The binder covers a mixed surface on its target, a DUF433 domain-containing protein. Loops supply aromatic and basic side chains, while helical stretches add leucines and a few polar groups. All structures and effects here come from prediction, and none has been confirmed by experiment.

Target sequence: MSKDELLARISVDPGVCFGKPCITGHRIWVSLVLDLLAAGWSHREILDNYPGLDDADVLVCIAYGAEMTHTSPGQRPGVASFHQPGPERA

The starting design is a 90-residue minibinder built from helices: MSEEEKKRLAERVADEMMRLFARKTDEMSLEEAIKEVSREAMKELGKIKSKEDFEDVLKYIKEYMAREYGMPKFLLNEFAKELRELYRAQ

Backbone model:
Amino acid sequence: MSKDELLARISVDPGVCFGKPCITGHRIWVSLVLDLLAAGWSHREILDNYPGLDDADVLVCIAYGAEMTHTSPGQRPGVASFHQPGPERA
Amino acid sequence: MSEEEKKRLAERVADEMMRLFARKTDEMSLEEAIKEVSREAMKELGKIKSKEDFEDVLKYIKEYMAREYGMPKFLLNEFAKELRELYRAQ
């Protein structure tokens, strides 16, 4: 899934999310998901606490955080990691 | 307190809690934010004279936060734990 496709899954709604980025279709702050990851929560633990999210939603939050720290002029080549199923990383 | 009074108080307190929580999670750890938001909420909730009414209002706060703000169960439980501790200690 490309960076543009990942970022399209994030929305800002002042009436729902207090102007904070949220996962589209969920009233869940991207920052909250990232804070849980930083606190040592696994993807599985996060998904267990957010019914309706899937692993792609967690990856979207990570992609958003990464984008906010990039100083590069353009977007990166497409993200191929979503084609790899299963628990093991590449 | 009547049921209508409890629900109105719960909604007003929950809205203020969410507004403060959204800001505090940008400034401090999740654990610290829960404690600060709960302490502020006790300015209203601490005025409730009966523990039965307090527990009813707390139940309505949790229901309202889940429904209107999509708050996950673990956060609702952490808020409830902190609020109960503060109420008992006063």
């Amino acid at each position: 899934m490309s960076k543009d496709e990942l970022l399209a899954r994030i929305s800002v709604d002042p009436g729902v999310c207090f102007g904070k980025p949220c996962i589209t279709g969920h009233r869940i702050w991207v920052s909250l998901v990232l804070d849980l990851l930083a606190a040592g929560w696994s993807h599985r633990e996060i998904l267990d606490n957010y019914p309706g999210l899937d692993d792609a939603d967690v990856l979207v939050c990570i992609a958003y955080g990464a984008e906010m720290t990039h100083t590069s002029p353009g977007q990166r080549p497409g993200v191929a990691s979503f084609h790899q199923p299963g628990p093991e990383r590449a | 307190m009547s049921e209508e009074e409890k629900k109105r108080l719960a909604e007003r307190v929950a809205d203020e809690m969410m507004r403060l929580f959204a800001r505090k999670t940008d400034e401090m750890s999740l654990e610290e934010a829960i404690k600060e938001v709960s302490r502020e909420a006790m300015k209203e909730l601490g005025k409730i004279k009966s523990k039965e009414d307090f527990e009813d209002v707390l139940k309505y706060i949790k229901e309202y936060m889940a429904r209107e703000y999509g708050m996950p169960k673990f956060l609702l439980n952490e808020f409830a734990k902190e609020l109960r501790e503060l109420y008992r200690a006063q």

Each mutant carries one swap in the binder and is compared with the running best, initially the starting design.

## Ala22 to Glu

Versus the running best, Ala22 to Glu is predicted to bind worse. Ala22, in the first helix, rests against target Phe18 and Trp29 and makes a backbone hydrogen bond to target Lys20. The mutant cannot be placed reliably, but a longer, charged side chain probably fits badly beside those rings. Alanine stays.

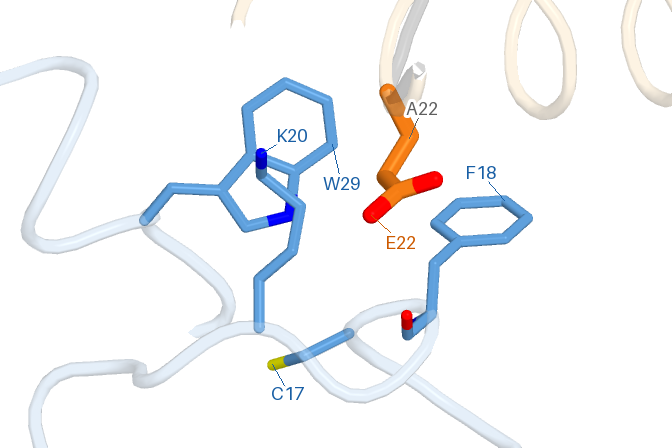
Ala22 to Glu, overlaid on the earlier pose, with the old side chain gray, the new one orange and target Cys17, Phe18, Lys20 and Trp29 blue. Each close-up shows one of several predicted models, with close polar atoms joined by dashes; only those that persist from model to model count as bonds in the text.

## Arg67 to Gln

As far as binding the target goes, Arg67 to Gln is computed to be neutral. The arginine, in the third helix, only grazes target Arg27. Glutamine forms a backbone hydrogen bond to that residue, yet neither this nor shedding a positive charge brings a gain. Arginine is retained.

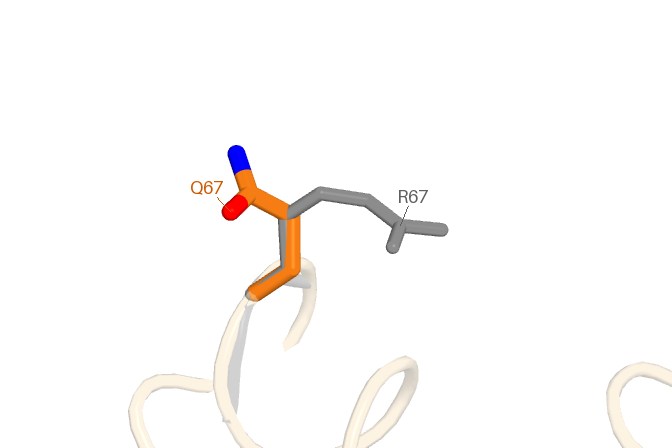
Arg67 to Gln, with the old binder overlaid on the new pose and no target residue near enough to draw.

## Arg19 to Leu

The model suggests that Arg19 to Leu leaves affinity for the target where it was. This first-helix position goes from brushing target Phe18 to lying against it. Leucine suits an aromatic neighbor, but the contact seems peripheral, and the swap is not kept.

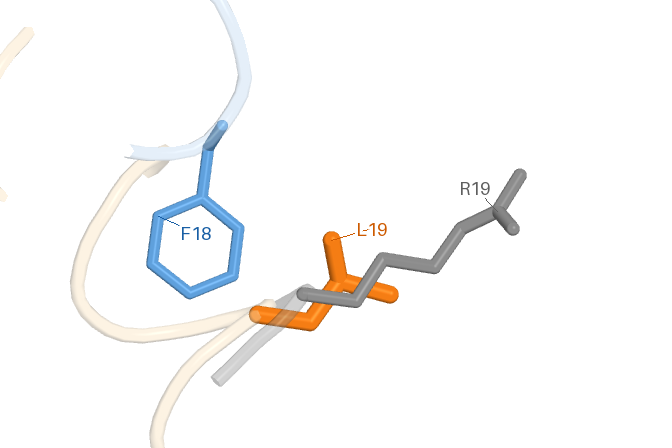
Arg19 to Leu beside target Phe18.

## Gly70 to Ser

The predicted interface after Gly70 to Ser is plausibly as stable as before. Gly70, in the loop between the third and fourth helices, makes glancing contact with target Arg27. Serine extends this to target Ile28 and Tyr50 but engages none of them firmly. The running best is unchanged.

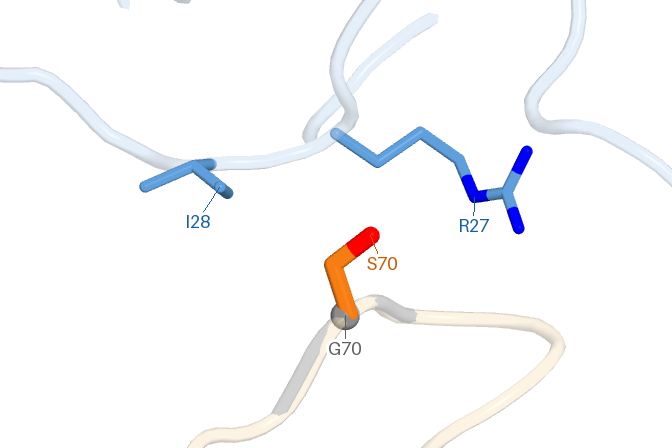
Gly70 to Ser near target Arg27 and Ile28, with the old binder overlaid on the new pose.

## Lys7 to Glu

Versus the running best, Lys7 to Glu is expected to bind equally well. Neither side chain, early in the first helix, has a lasting contact with the target. Elsewhere, binder Glu68 gains a salt bridge to target Arg27, with no evident benefit. Lysine remains.

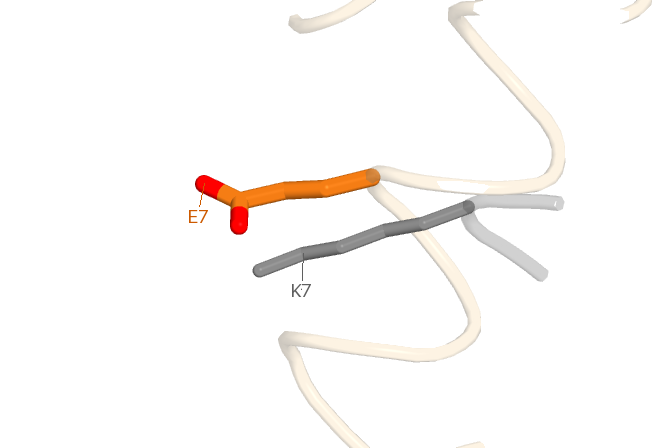
Lys7 to Glu, with no target residue close enough to show.

## Tyr69 to Phe

For predicted binding, Tyr69 to Phe is neutral. Either ring at this third-helix position sits against target Phe18, so the hydroxyl appears dispensable. Binder Pro72 also picks up a contact with target Leu32. The swap is not carried forward.

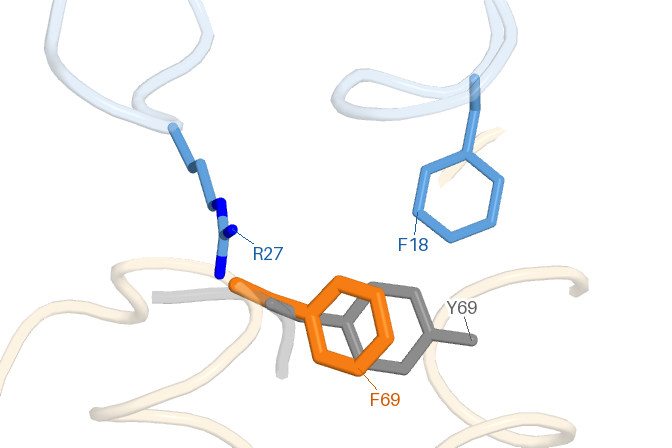
Tyr69 to Phe with target Phe18 and Arg27.

## Met18 to Lys

The model suggests that Met18 to Lys leaves affinity lower than before. Methionine reaches from the first helix to target Phe18 and Trp29, where its flexible, nonpolar chain can mold to the rings. The mutant's placement is uncertain, but the likely cost is putting a charge into that hydrophobic contact. Methionine stays.

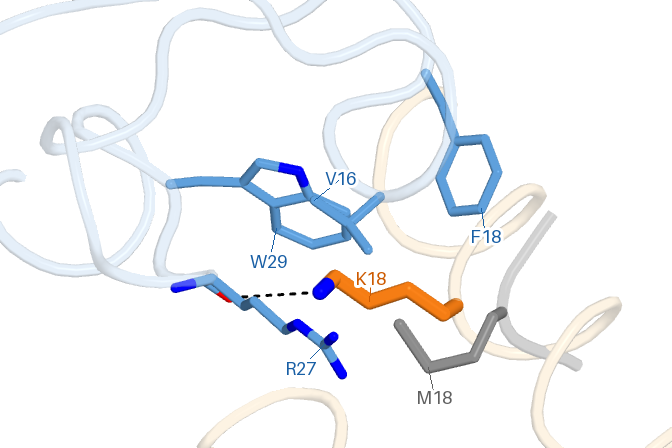
Met18 to Lys among target Val16, Phe18, Arg27 and Trp29.

## Glu68 to Asp

After Glu68 to Asp, the modelled interface is plausibly just as stable. This third-helix residue makes a backbone hydrogen bond to target Arg27 in both versions, which may be why shortening the side chain matters little. Glutamate is kept.

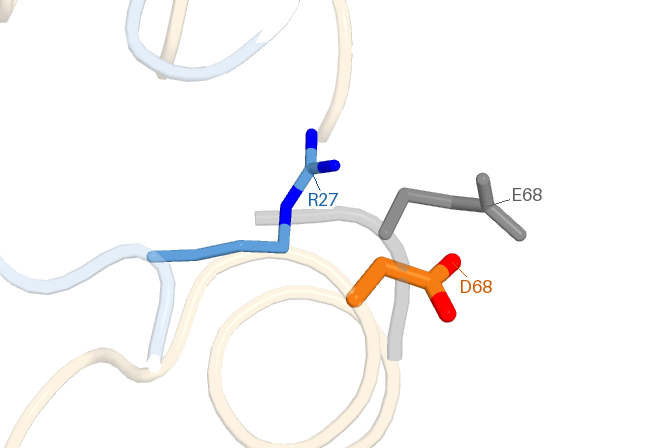
Glu68 to Asp next to target Arg27.

## Leu75 to Phe

Versus the running best, Leu75 to Phe is predicted to bind equally well. Leu75, in the fourth helix, meets target Leu32. The larger ring reaches target Leu36 too, but binder Phe74 loses its own contact there, so the changes may cancel. Leucine remains.

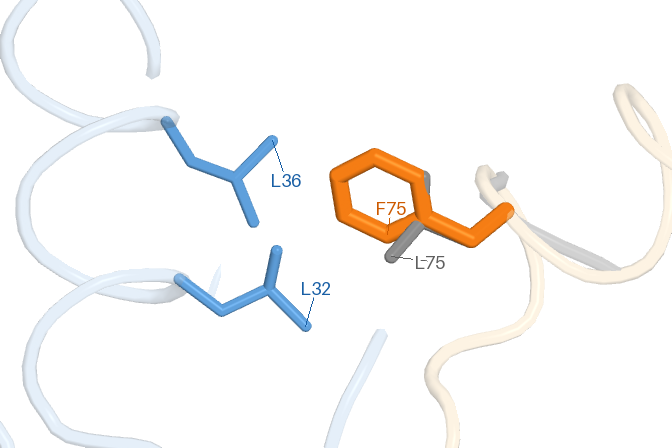
Leu75 to Phe with target Leu32 and Leu36, the old binder overlaid on the new pose.

## Asp26 to Ala

As far as binding goes, Asp26 to Ala is computed to be detrimental. Asp26, in the first helix, forms a salt bridge with target Lys20 that a methyl group cannot replace. The mutant has no dependable binding position, suggesting that the charge pair helps anchor this helix. Aspartate stays.

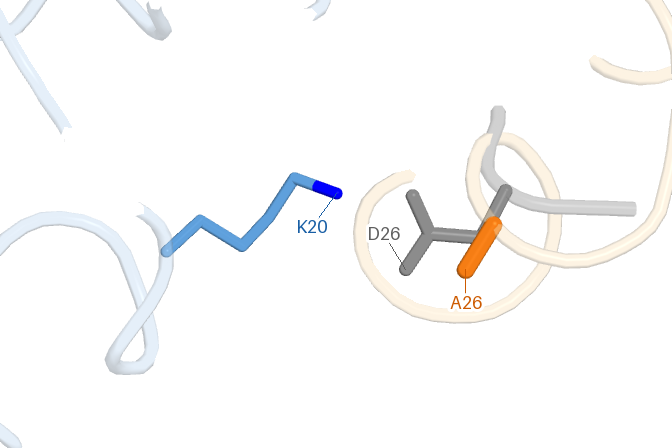
Asp26 to Ala opposite target Lys20.

## Ala22 to Trp

The model suggests that Ala22 to Trp lowers affinity for the target. Alanine's close fit against target Phe18 and Trp29, with its backbone bond to target Lys20, gives way to an uncertain pose. Since both glutamate and tryptophan fare worse, limited room is the simplest inference. Alanine is retained.

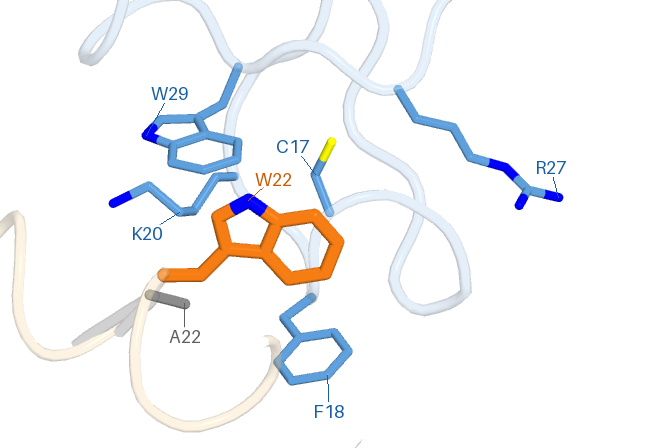
Ala22 to Trp amid target Cys17, Phe18, Lys20, Arg27 and Trp29.

## Arg19 to Ala

The computed interface after Arg19 to Ala is plausibly as stable as before. Alanine settles against target Phe18, which arginine only skims, and binder Pro72 gains contact with target Leu32. With arginine, leucine and alanine all comparable, this position looks tolerant. The swap is set aside.

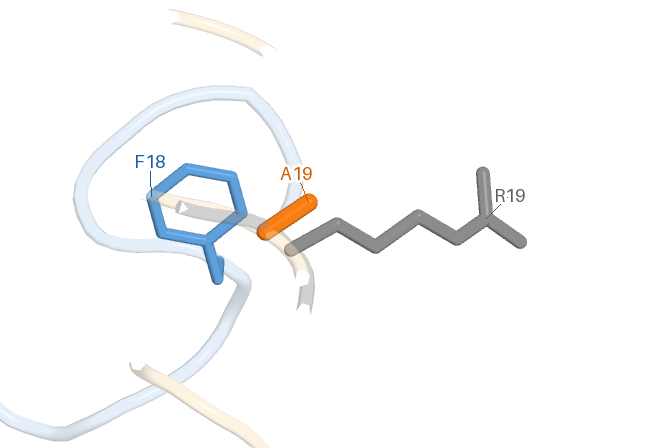
Arg19 to Ala beside target Phe18.

## Phe74 to Trp

Versus the running best, Phe74 to Trp is expected to bind equally well. Phe74, near the start of the fourth helix, lies against target Leu36 and Trp41. Tryptophan keeps those contacts and adds target Asn49, but extra aromatic surface apparently earns nothing. The running best stands.

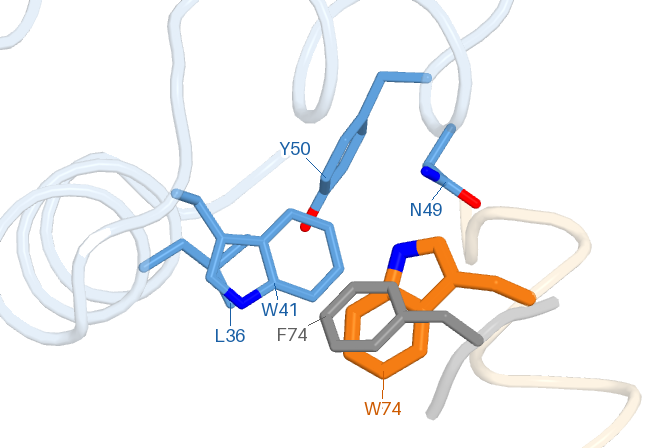
Phe74 to Trp with target Leu36, Trp41, Asn49 and Tyr50.

## Phe21 to Arg

For predicted binding, Phe21 to Arg is detrimental. Phe21, in the first helix, presses its ring against target Trp29. Arginine can sometimes stack on tryptophan, but the model finds no convincing arrangement for this mutant, so the site probably prefers a nonpolar partner. Phenylalanine stays.

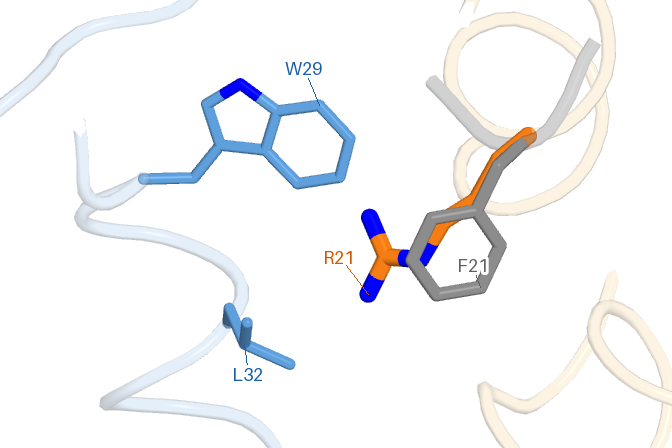
Phe21 to Arg near target Trp29 and Leu32, with the mutant overlaid on the earlier pose.

## Phe74 to Asp

The model suggests that Phe74 to Asp leaves affinity higher than before. Aspartate gives up phenylalanine's contact with target Leu36, keeps target Trp41, and meets target Asn49 with both backbone and side-chain hydrogen bonding. Binder Phe21 also gains contact with target Leu32. Tryptophan reaches Asn49 without benefit, so the gain plausibly comes from bonding to its polar groups, beyond simply touching it. This mutant becomes the running best.

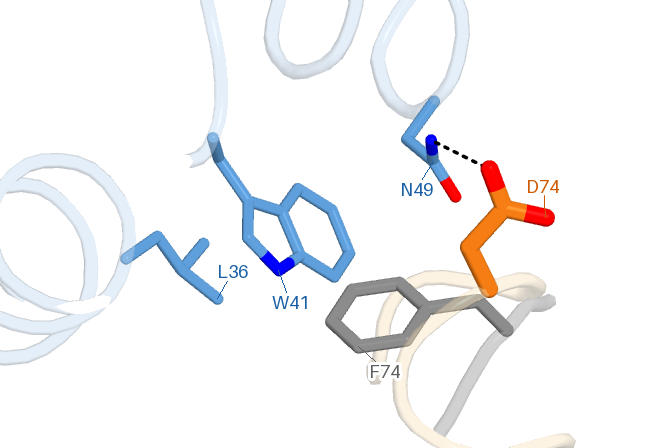
Phe74 to Asp with target Leu36, Trp41 and Asn49.

## Gly70 to Glu

After Gly70 to Glu, the predicted interface is plausibly far more stable. In the running best, this loop glycine only brushes target Arg27 and Tyr50. Glutamate nestles against target His26, Arg27 and Ile28, hydrogen bonds to His26 and the Arg27 backbone, and forms a salt bridge with Arg27. Length and negative charge together probably explain why it helps where serine, tried before Asp74 was present, does not. The swap is carried forward.

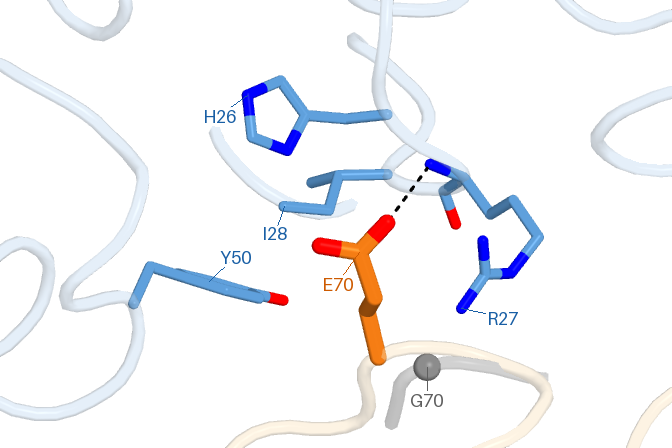
Gly70 to Glu with target His26, Arg27, Ile28 and Tyr50.

## The resulting design

The overall best combines Phe74 to Asp with Gly70 to Glu. Its interface is modelled with confidence, and it is predicted to bind far better than the starting design.

Final sequence: MSEEEKKRLAERVADEMMRLFARKTDEMSLEEAIKEVSREAMKELGKIKSKEDFEDVLKYIKEYMAREYEMPKDLLNEFAKELRELYRAQ

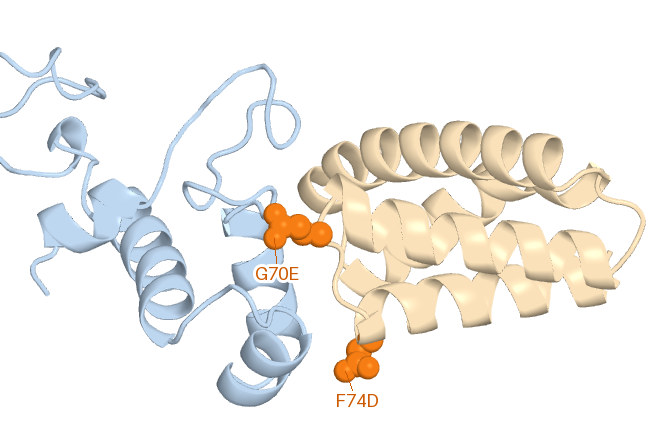
The whole final complex, with the target pale blue, the binder pale orange and the changed side chains, Glu70 and Asp74, as orange spheres.

## What this target wants

Against target Phe18 and Trp29, the predictions favor a close, nonpolar face on the binder's first helix: methionine at 18, an aromatic ring at 21 and a small residue at 22. Aspartate at 26 supports this face by pairing with target Lys20.

Farther along the binder, they favor acids matched to polar partners. The long glutamate at 70 engages target His26 and Arg27, and the short aspartate at 74 hydrogen bonds to target Asn49. Around these, binder Tyr69 contacts target Phe18, while binder Pro72 and Leu75 meet target Trp41.

The predictions argue against a positive charge at binder position 18 or 21, a larger side chain at 22, and removing the acid at 26. The swaps tried at 7, 19, 67, 68, 69 and 75 make little computed difference, and neither does a larger ring at 74.